The binder covers a patch of a BON domain-containing protein from an Armatimonadota bacterium, where a helix bearing glutamates and leucines lies beside a loop and an exposed strand. Nothing here has been tested at the bench: all structures and changes in binding come from computation.

The target's sequence is: MGYQKGGGAEADLVELVEESLLEDEQVRSQWIEVSREEGVIYLRGRAPNARAREAATRAAARVPGVHAVVNELEIRP

The binder is a nanobody, numbered sequentially rather than by an antibody scheme, and it starts as: QVQLQESGGGLVQPGGSLRLSCAASGRTSRYTPMGWFRQAPGKGREFVASIRLKDGITDYTDSVKGRFTISRDNAKNTMYLQMNNLKPEDTATYYCARSDFIGSSRDEEPYIHWGQGTQVTVSS

In silico complex, binder last:
């Protein structure tokens, strides 16, 4: 039985996703709120087009610890 | 819950200076912006300045550029607005605000969390 205290990557997962989004030039200017339920990341807000919305999903999905991305961004050109 | 509390407002003569503080509590992210808005009597609330703390990127409305400086002390979770060379048209209630969204905007829509406001009065 492994009692492991502290140090959950899950405590930082939203910020890691936020960092990944800000590093992507297609994504970092979009209005994106990041939230999570366990390892599932939810993206809400606005994207200017489908390509940018899809870029946000890819940027979130590549973060270690993310099991799924639910992209709820509205397309607002 | 995010809570924001402004302080530092007051009465000052034209050309004077004030430093506003905004203490934040609750969950905060360095990747979403914080900002200052102001509302003069009988007018709508307008954007003044914003800062994104991770990279220090700032934005200012044109009328305050060069006179106001936004900054943050991460250790104290406190944002500041240094206001120099104050003018009567700067008279307003100043509000600090925080967005839950990573993008920057001068619109107030993405700013979900607001303080109660602090009064700045510039009079001769």
């Amino acid at each position: 039985m492994g009692y492991q205290k502290g140090g959950g990557a899950e405590a930082d997962l939203v910020e890691l996703v936020e960092e990944s989004l800000l590093e992507d030039e297609q994504v970092r200017s979009q209005w994106i709120e990041v939230s999570r339920e366990e390892g599932v990341i939810y993206l809400r807000g606005r994207a200017p087009n489908a390509r940018a919305r899809e870029a946000a999903t890819r940027a979130a999905a590549r973060v270690p610890g993310v099991h799924a991305v639910v992209n709820e961004l509205e397309i607002r050109p | 819950q995010v809570q924001l509390q402004e302080s530092g407002g007051g009465l000052v003569q034209p050309g004077g200076s004030l430093r506003l503080s905004c203490a934040a509590s609750g969950r905060t992210s360095r990747y979403t912006p914080m900002g200052w808005f102001r509302q003069a009597p009988g007018k709508g609330r307008e954007f003044v300045a914003s800062i994104r703390l991770k990279d220090g990127i700032t934005d200012y409305t044109d009328s305050v550029k060069g006179r106001f400086t936004i900054s943050r002390d991460n250790a104290k979770n406190t944002m500041y607005l240094q206001m120099n060379n104050l003018k009567p048209e700067d008279t307003a209630t100043y509000y600090c605000a925080r967005s839950d969204f990573i993008g920057s905007s001068r619109d107030e829509e993405p700013y979900i969390h607001w303080g109660q406001g602090t009064q700045v009065t510039v009079s001769s």

In the starting model, the nanobody's CDR1 loop faces the target's helix around Glu18, while CDR3 reaches from that helix to the target's Trp31, Ile32 and Glu33. Every substitution is in the binder, and each mutant is made from and compared with the working design, the best one so far.

How does Ser29→Thr with Gly103→Ile look for binding? Poor; predicted binding deteriorates. Originally, Ser29 in CDR1 hydrogen-bonds to the target's Glu18, and Gly103 in CDR3 bonds backbone to backbone with the target's Gln30. The mutant cannot be placed reliably. Both new side chains branch near the backbone and may crowd the interface, but their effects cannot be separated.

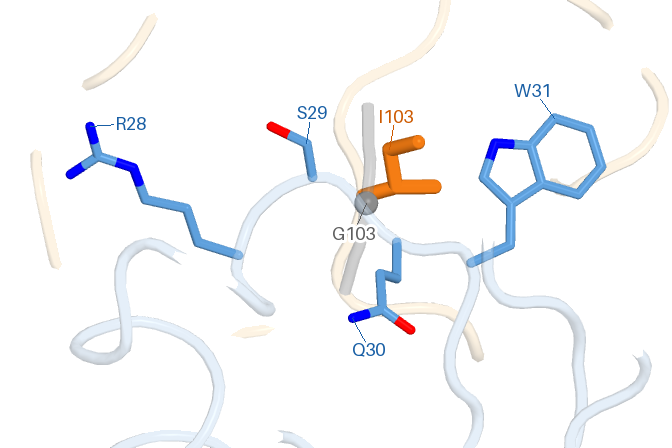
Gly103→Ile near the target's Gln30 and Trp31, with the old residue gray, the new one orange and target residues blue. In every panel, a dashed line is a polar contact in that particular model; the description keeps to bonds found in a majority of the models.

What change in predicted affinity results from Asp100→Asn? It holds about steady. Asp100 in CDR3 sits near a like charge, the target's Glu33, whereas neutral asparagine hydrogen-bonds to that glutamate and rests against it. The chemistry looks friendlier, yet the working design keeps aspartate.

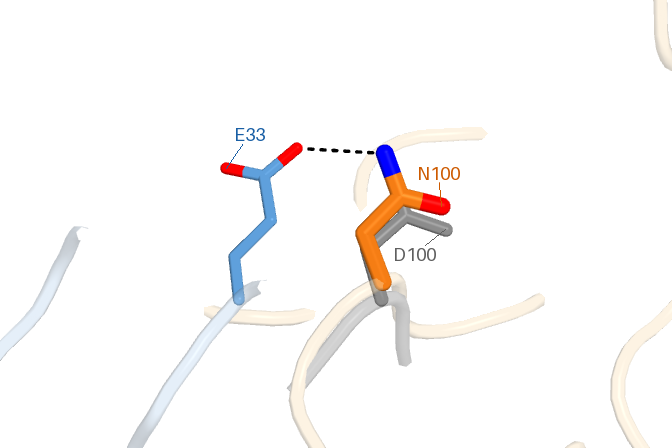
Asp100→Asn beside the target's Glu33.

Does Ser29→Asn weaken or strengthen binding to the target? Neither, by the prediction. Asparagine makes the same hydrogen bond to the target's Glu18, so either donor seems to serve. Serine stays.

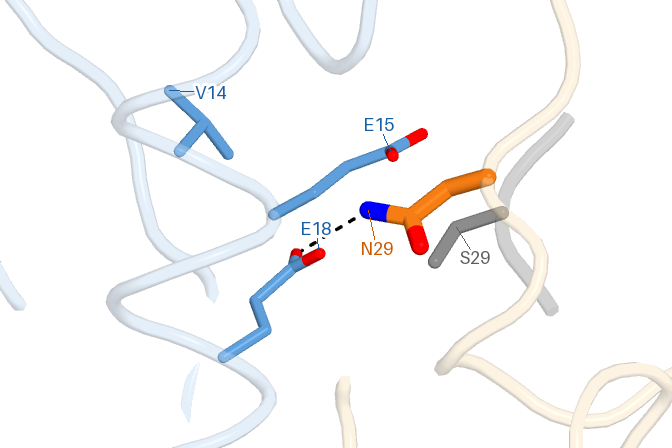
Ser29→Asn with the target's Val14, Glu15 and Glu18.

Does Phe101→Trp make this a better binder? No, it is predicted to be far worse. Phe101 in CDR3 lies against the target's Trp31, Ile32 and Glu33, and with tryptophan no dependable binding arrangement emerges. The larger double ring probably does not fit there.

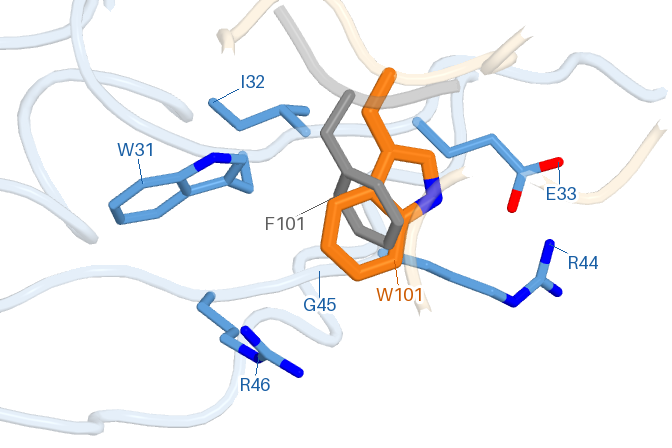
Phe101→Trp against the target's Trp31, Ile32 and Glu33.

What are the prospects for Gly103→Tyr? Unfavorable; modelled binding declines. Glycine's backbone bond to the target's Gln30 gives way to an uncertain placement of the whole binder. This stretch of CDR3 may need glycine's flexibility or its lack of a side chain.

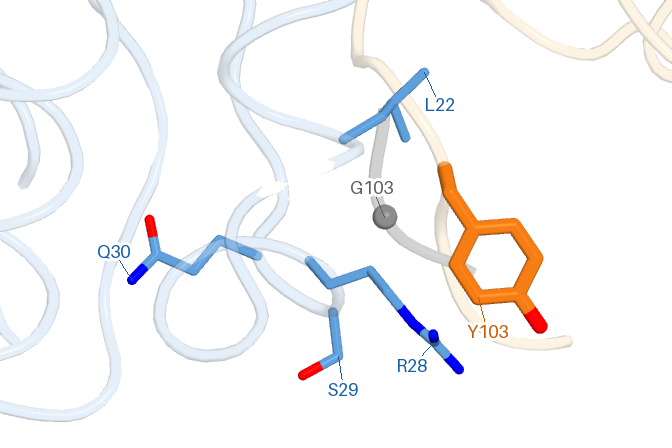
Gly103→Tyr near the target's Arg28 and Gln30.

How does predicted affinity respond to Thr32→Tyr? It falls. Thr32 in CDR1 only grazes the target's Glu18, and the mutant yields no trustworthy complex. A slight contact evidently need not mean room for an aromatic ring.

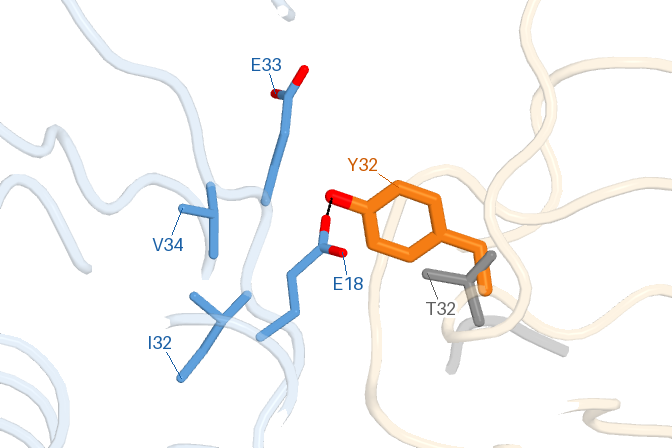
Thr32→Tyr with the target's Glu18, Ile32 and Val34.

Does Ile102→Phe with Ile112→Leu strengthen or weaken binding? The pair is predicted to weaken it greatly, leaving the docking unresolved. Both positions are in CDR3. Ile102 nestles among the target's Glu18, Leu21, Leu22 and Ile32 and pairs its backbone with that of Ile32, while Ile112 has no consistent contact. An oversized ring at 102 is a plausible cause, though neither substitution is tested alone.

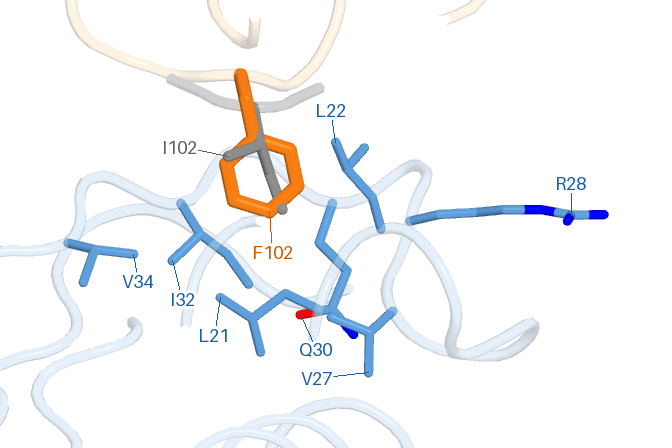
Ile102→Phe among the target's Leu21, Leu22 and Ile32.

Is the binder any better with Asp100→Ser? No, it is predicted to be much the same. Serine replaces the like-charge encounter with a hydrogen bond and packing against the target's Glu33, and the binder's Arg30 gains a backbone bond to the target's Glu15. These contacts bring no clear benefit, so aspartate remains.

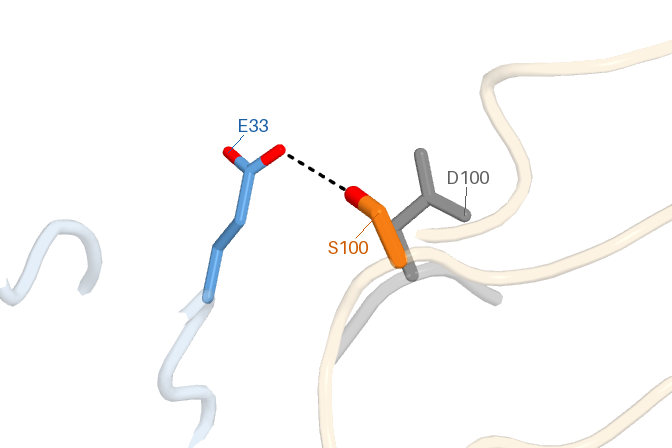
Asp100→Ser beside the target's Glu33.

How does Phe101→Arg with Gly103→Glu look? Very poor; computed binding deteriorates sharply. Phenylalanine had packed along the target's Trp31 to Glu33 and glycine had bonded to its Gln30, but the mutant has no credible position on the target. Introducing charges into this close-fitting segment may be costly, and either could be responsible.

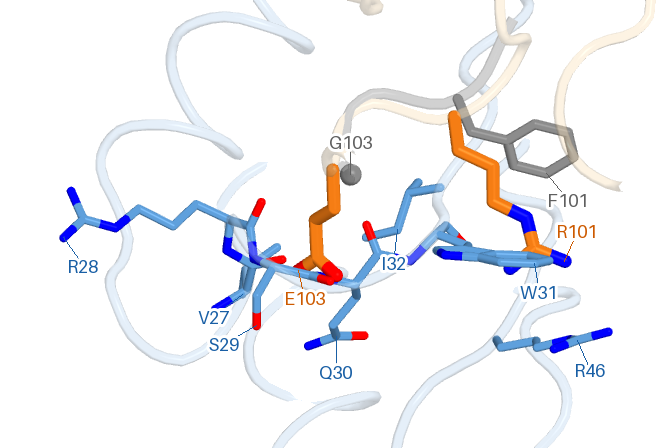
Phe101→Arg and Gly103→Glu, laid onto the earlier design's pose, near the target's Gln30, Trp31 and Ile32.

What does Arg30→Gly do to predicted affinity? Affinity rises, and this mutant becomes the working design. Both residues at this CDR1 position only brush the target's Glu15. The contact changes lie elsewhere: Lys54 in CDR2 gains a salt bridge to that glutamate, while the binder's Gly103 loses its bond to the target's Gln30 and its Ser105 leaves the target's Trp31. Glycine may let the loops settle differently against the acidic helix.

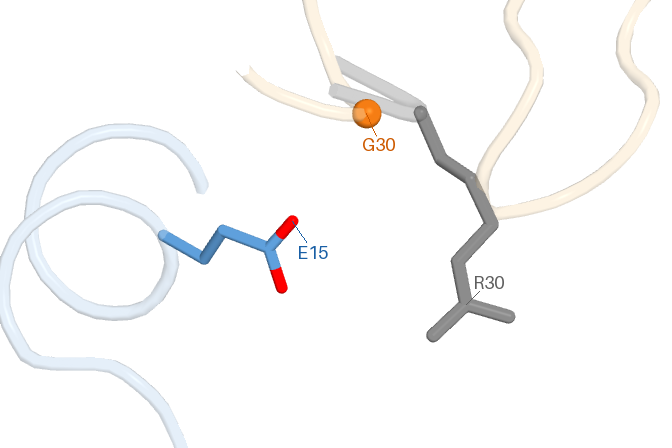
Arg30→Gly next to the target's Glu15.

With Gly30 in place, does Asp100→Asn weaken or strengthen binding? Neither; the prediction is steady. Aspartate now packs against the target's Glu33 despite their shared charge, and asparagine keeps that packing while adding a hydrogen bond. The repulsion appears to cost little, and the substitution is not kept.

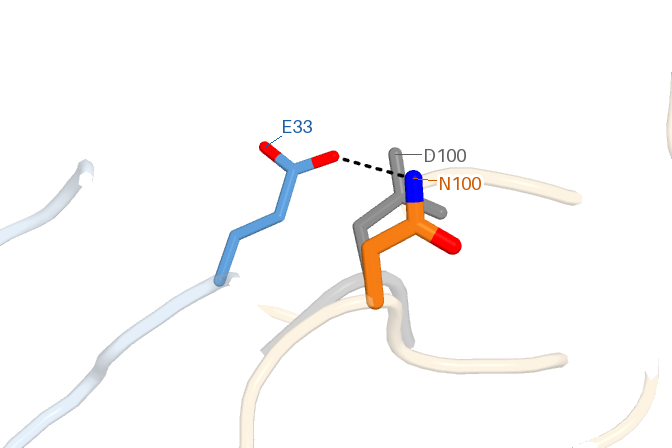
Asp100→Asn in the Gly30 design, with the target's Glu33.

Does Arg52→Met make a better binder? No, a worse one is predicted. Arg52 in CDR2 lightly touches the target's Leu22, and methionine makes no lasting contact. So small a loss hardly explains the result; removing a positive charge near an acidic surface may contribute.

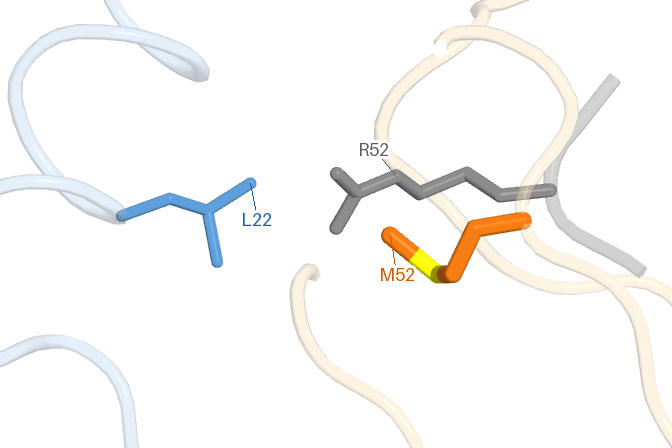
Arg52→Met near the target's Leu22.

What is the outlook for Tyr31→Lys with Phe101→Trp? Bleak; predicted binding is far weaker, with no convincing complex. Tyr31 in CDR1 had spread across the target's Glu15, Glu18, Glu19 and Leu22 and hydrogen-bonded to Glu19, while Phe101 lay along the target's Trp31 to Glu33. Tryptophan was already very damaging alone, so the effect of lysine remains unknown.

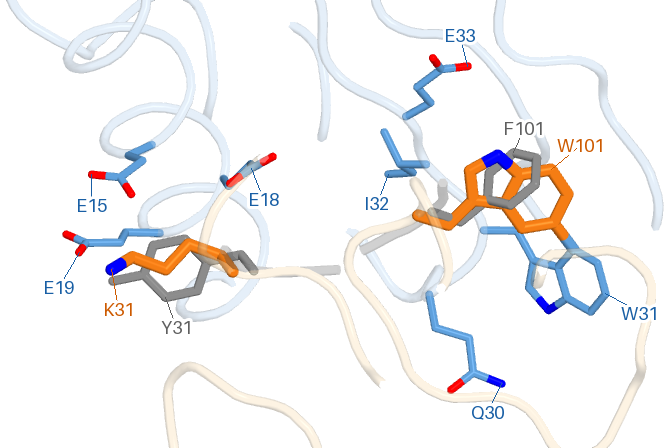
Tyr31→Lys and Phe101→Trp with the target's Glu15, Glu18, Glu19 and Trp31.

Which way does predicted affinity move with Ser29→Tyr? Upward, and tyrosine enters the working design. Serine's hydrogen bond to the target's Glu18 is exchanged for packing against its Glu15. The binder's Tyr31 also gains a backbone bond to that Glu18, and its Asp107 meets the target's Trp31. Position 29 seems able to engage the helix in more than one way.

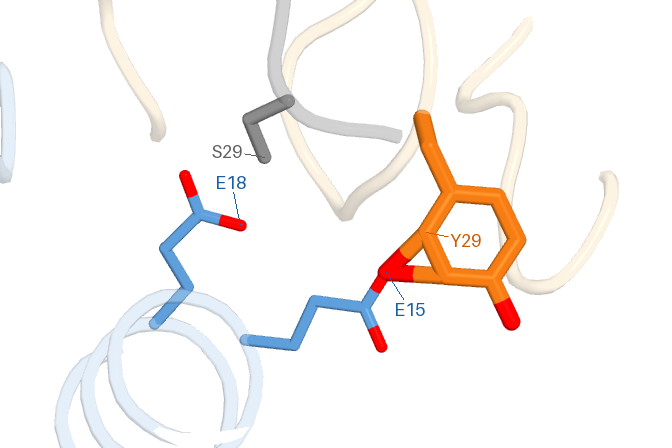
Ser29→Tyr with the target's Glu15 and Glu18.

Does Tyr29→Ser with Phe101→Met weaken or strengthen binding? It strengthens modelled binding, and both substitutions are carried forward. The restored serine hydrogen-bonds to the target's Glu15, where tyrosine had packed, and the binder's Arg27 gains a salt bridge to the target's Glu18. Methionine keeps phenylalanine's contacts with the target's Trp31, Ile32 and Glu33, giving up one with Gly45.

This pair alone cannot apportion credit. However, the mutant differs only by Met101 from the earlier Gly30 design, which Ser29→Tyr had already surpassed. That comparison supports methionine, whose flexible, nonpolar chain may fit better than a rigid ring.

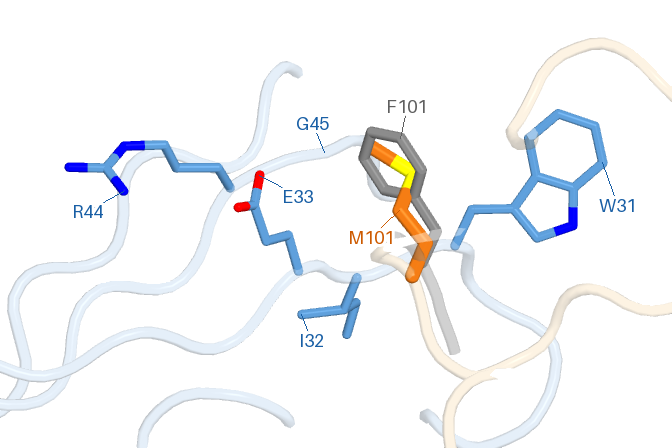
Phe101→Met against the target's Trp31, Ile32 and Glu33.

Does Thr32→Ser improve the binder? No, the prediction is far worse. Threonine's faint contact with the target's Glu18 disappears, along with the binder's Arg27 salt bridge to that residue and the hydrogen bonds from its Ser29 and Gly30 to the target's Glu15. Ser29 switches to Glu18 instead. Since larger tyrosine also fared badly, threonine's particular shape may hold CDR1 in position.

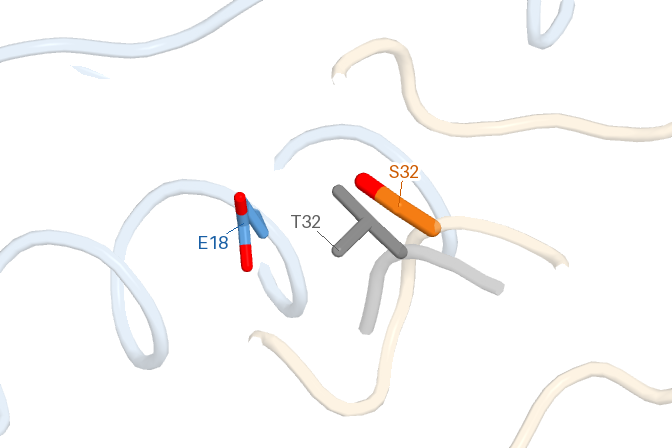
Thr32→Ser near the target's Glu18.

How does Ile102→Asp look for binding? Very unpromising; expected binding drops steeply, and the model cannot settle on a complex. Isoleucine had packed among the target's Glu18, Leu21, Leu22 and Ile32, with a backbone bond to the last. Aspartate would probably bury a charge among greasy side chains, right beside another negative charge.

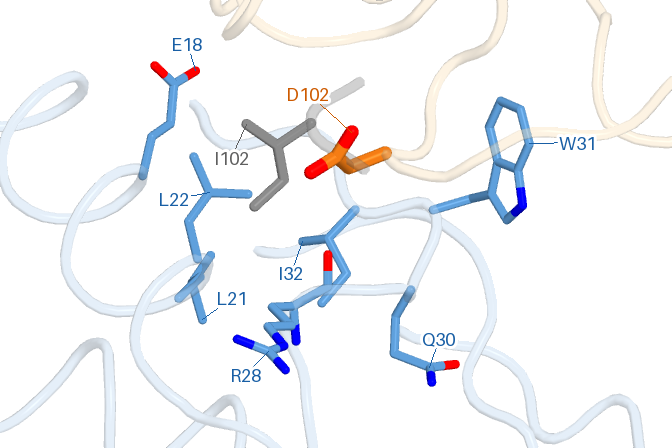
Ile102→Asp among the target's Glu18, Leu21, Leu22 and Ile32.

The best design overall carries Arg30→Gly and Phe101→Met. It is predicted to bind far better than the starting nanobody, with moderate confidence in the modelled interface.

Its sequence is: QVQLQESGGGLVQPGGSLRLSCAASGRTSGYTPMGWFRQAPGKGREFVASIRLKDGITDYTDSVKGRFTISRDNAKNTMYLQMNNLKPEDTATYYCARSDMIGSSRDEEPYIHWGQGTQVTVSS

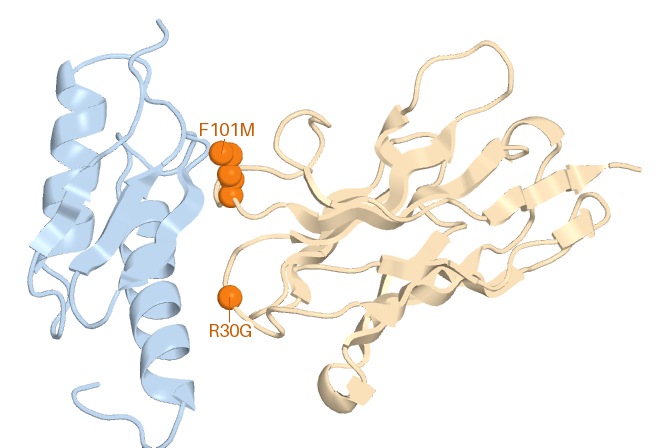
The final complex, with the target pale blue, the binder pale orange and the side chains that differ from the start shown as orange spheres.

The predictions favor a binder that meets this target's nonpolar patch with medium-sized hydrophobic side chains: isoleucine at 102 against the target's Leu21, Leu22 and Ile32, and methionine at 101 along its Trp31 to Glu33. The binder's Asp107, Glu109 and Pro110 also cover that tryptophan, with Glu109 forming a salt bridge to the target's Arg46.

On the acidic helix, the favored design lays its Tyr31 across the surface and offers the target's Glu15 and Glu18 hydrogen-bond donors and positive charges, including Arg27 and Lys54. Glycine at 30, threonine at 32 and arginine at 52 are preferred despite little side-chain contact. Position 29 accepts several side chains capable of hydrogen bonding, and neutralizing Asp100 brings no clear gain. The predictions argue against tryptophan at 101, a negative charge at 102, bulk at 103, and either enlarging or trimming Thr32.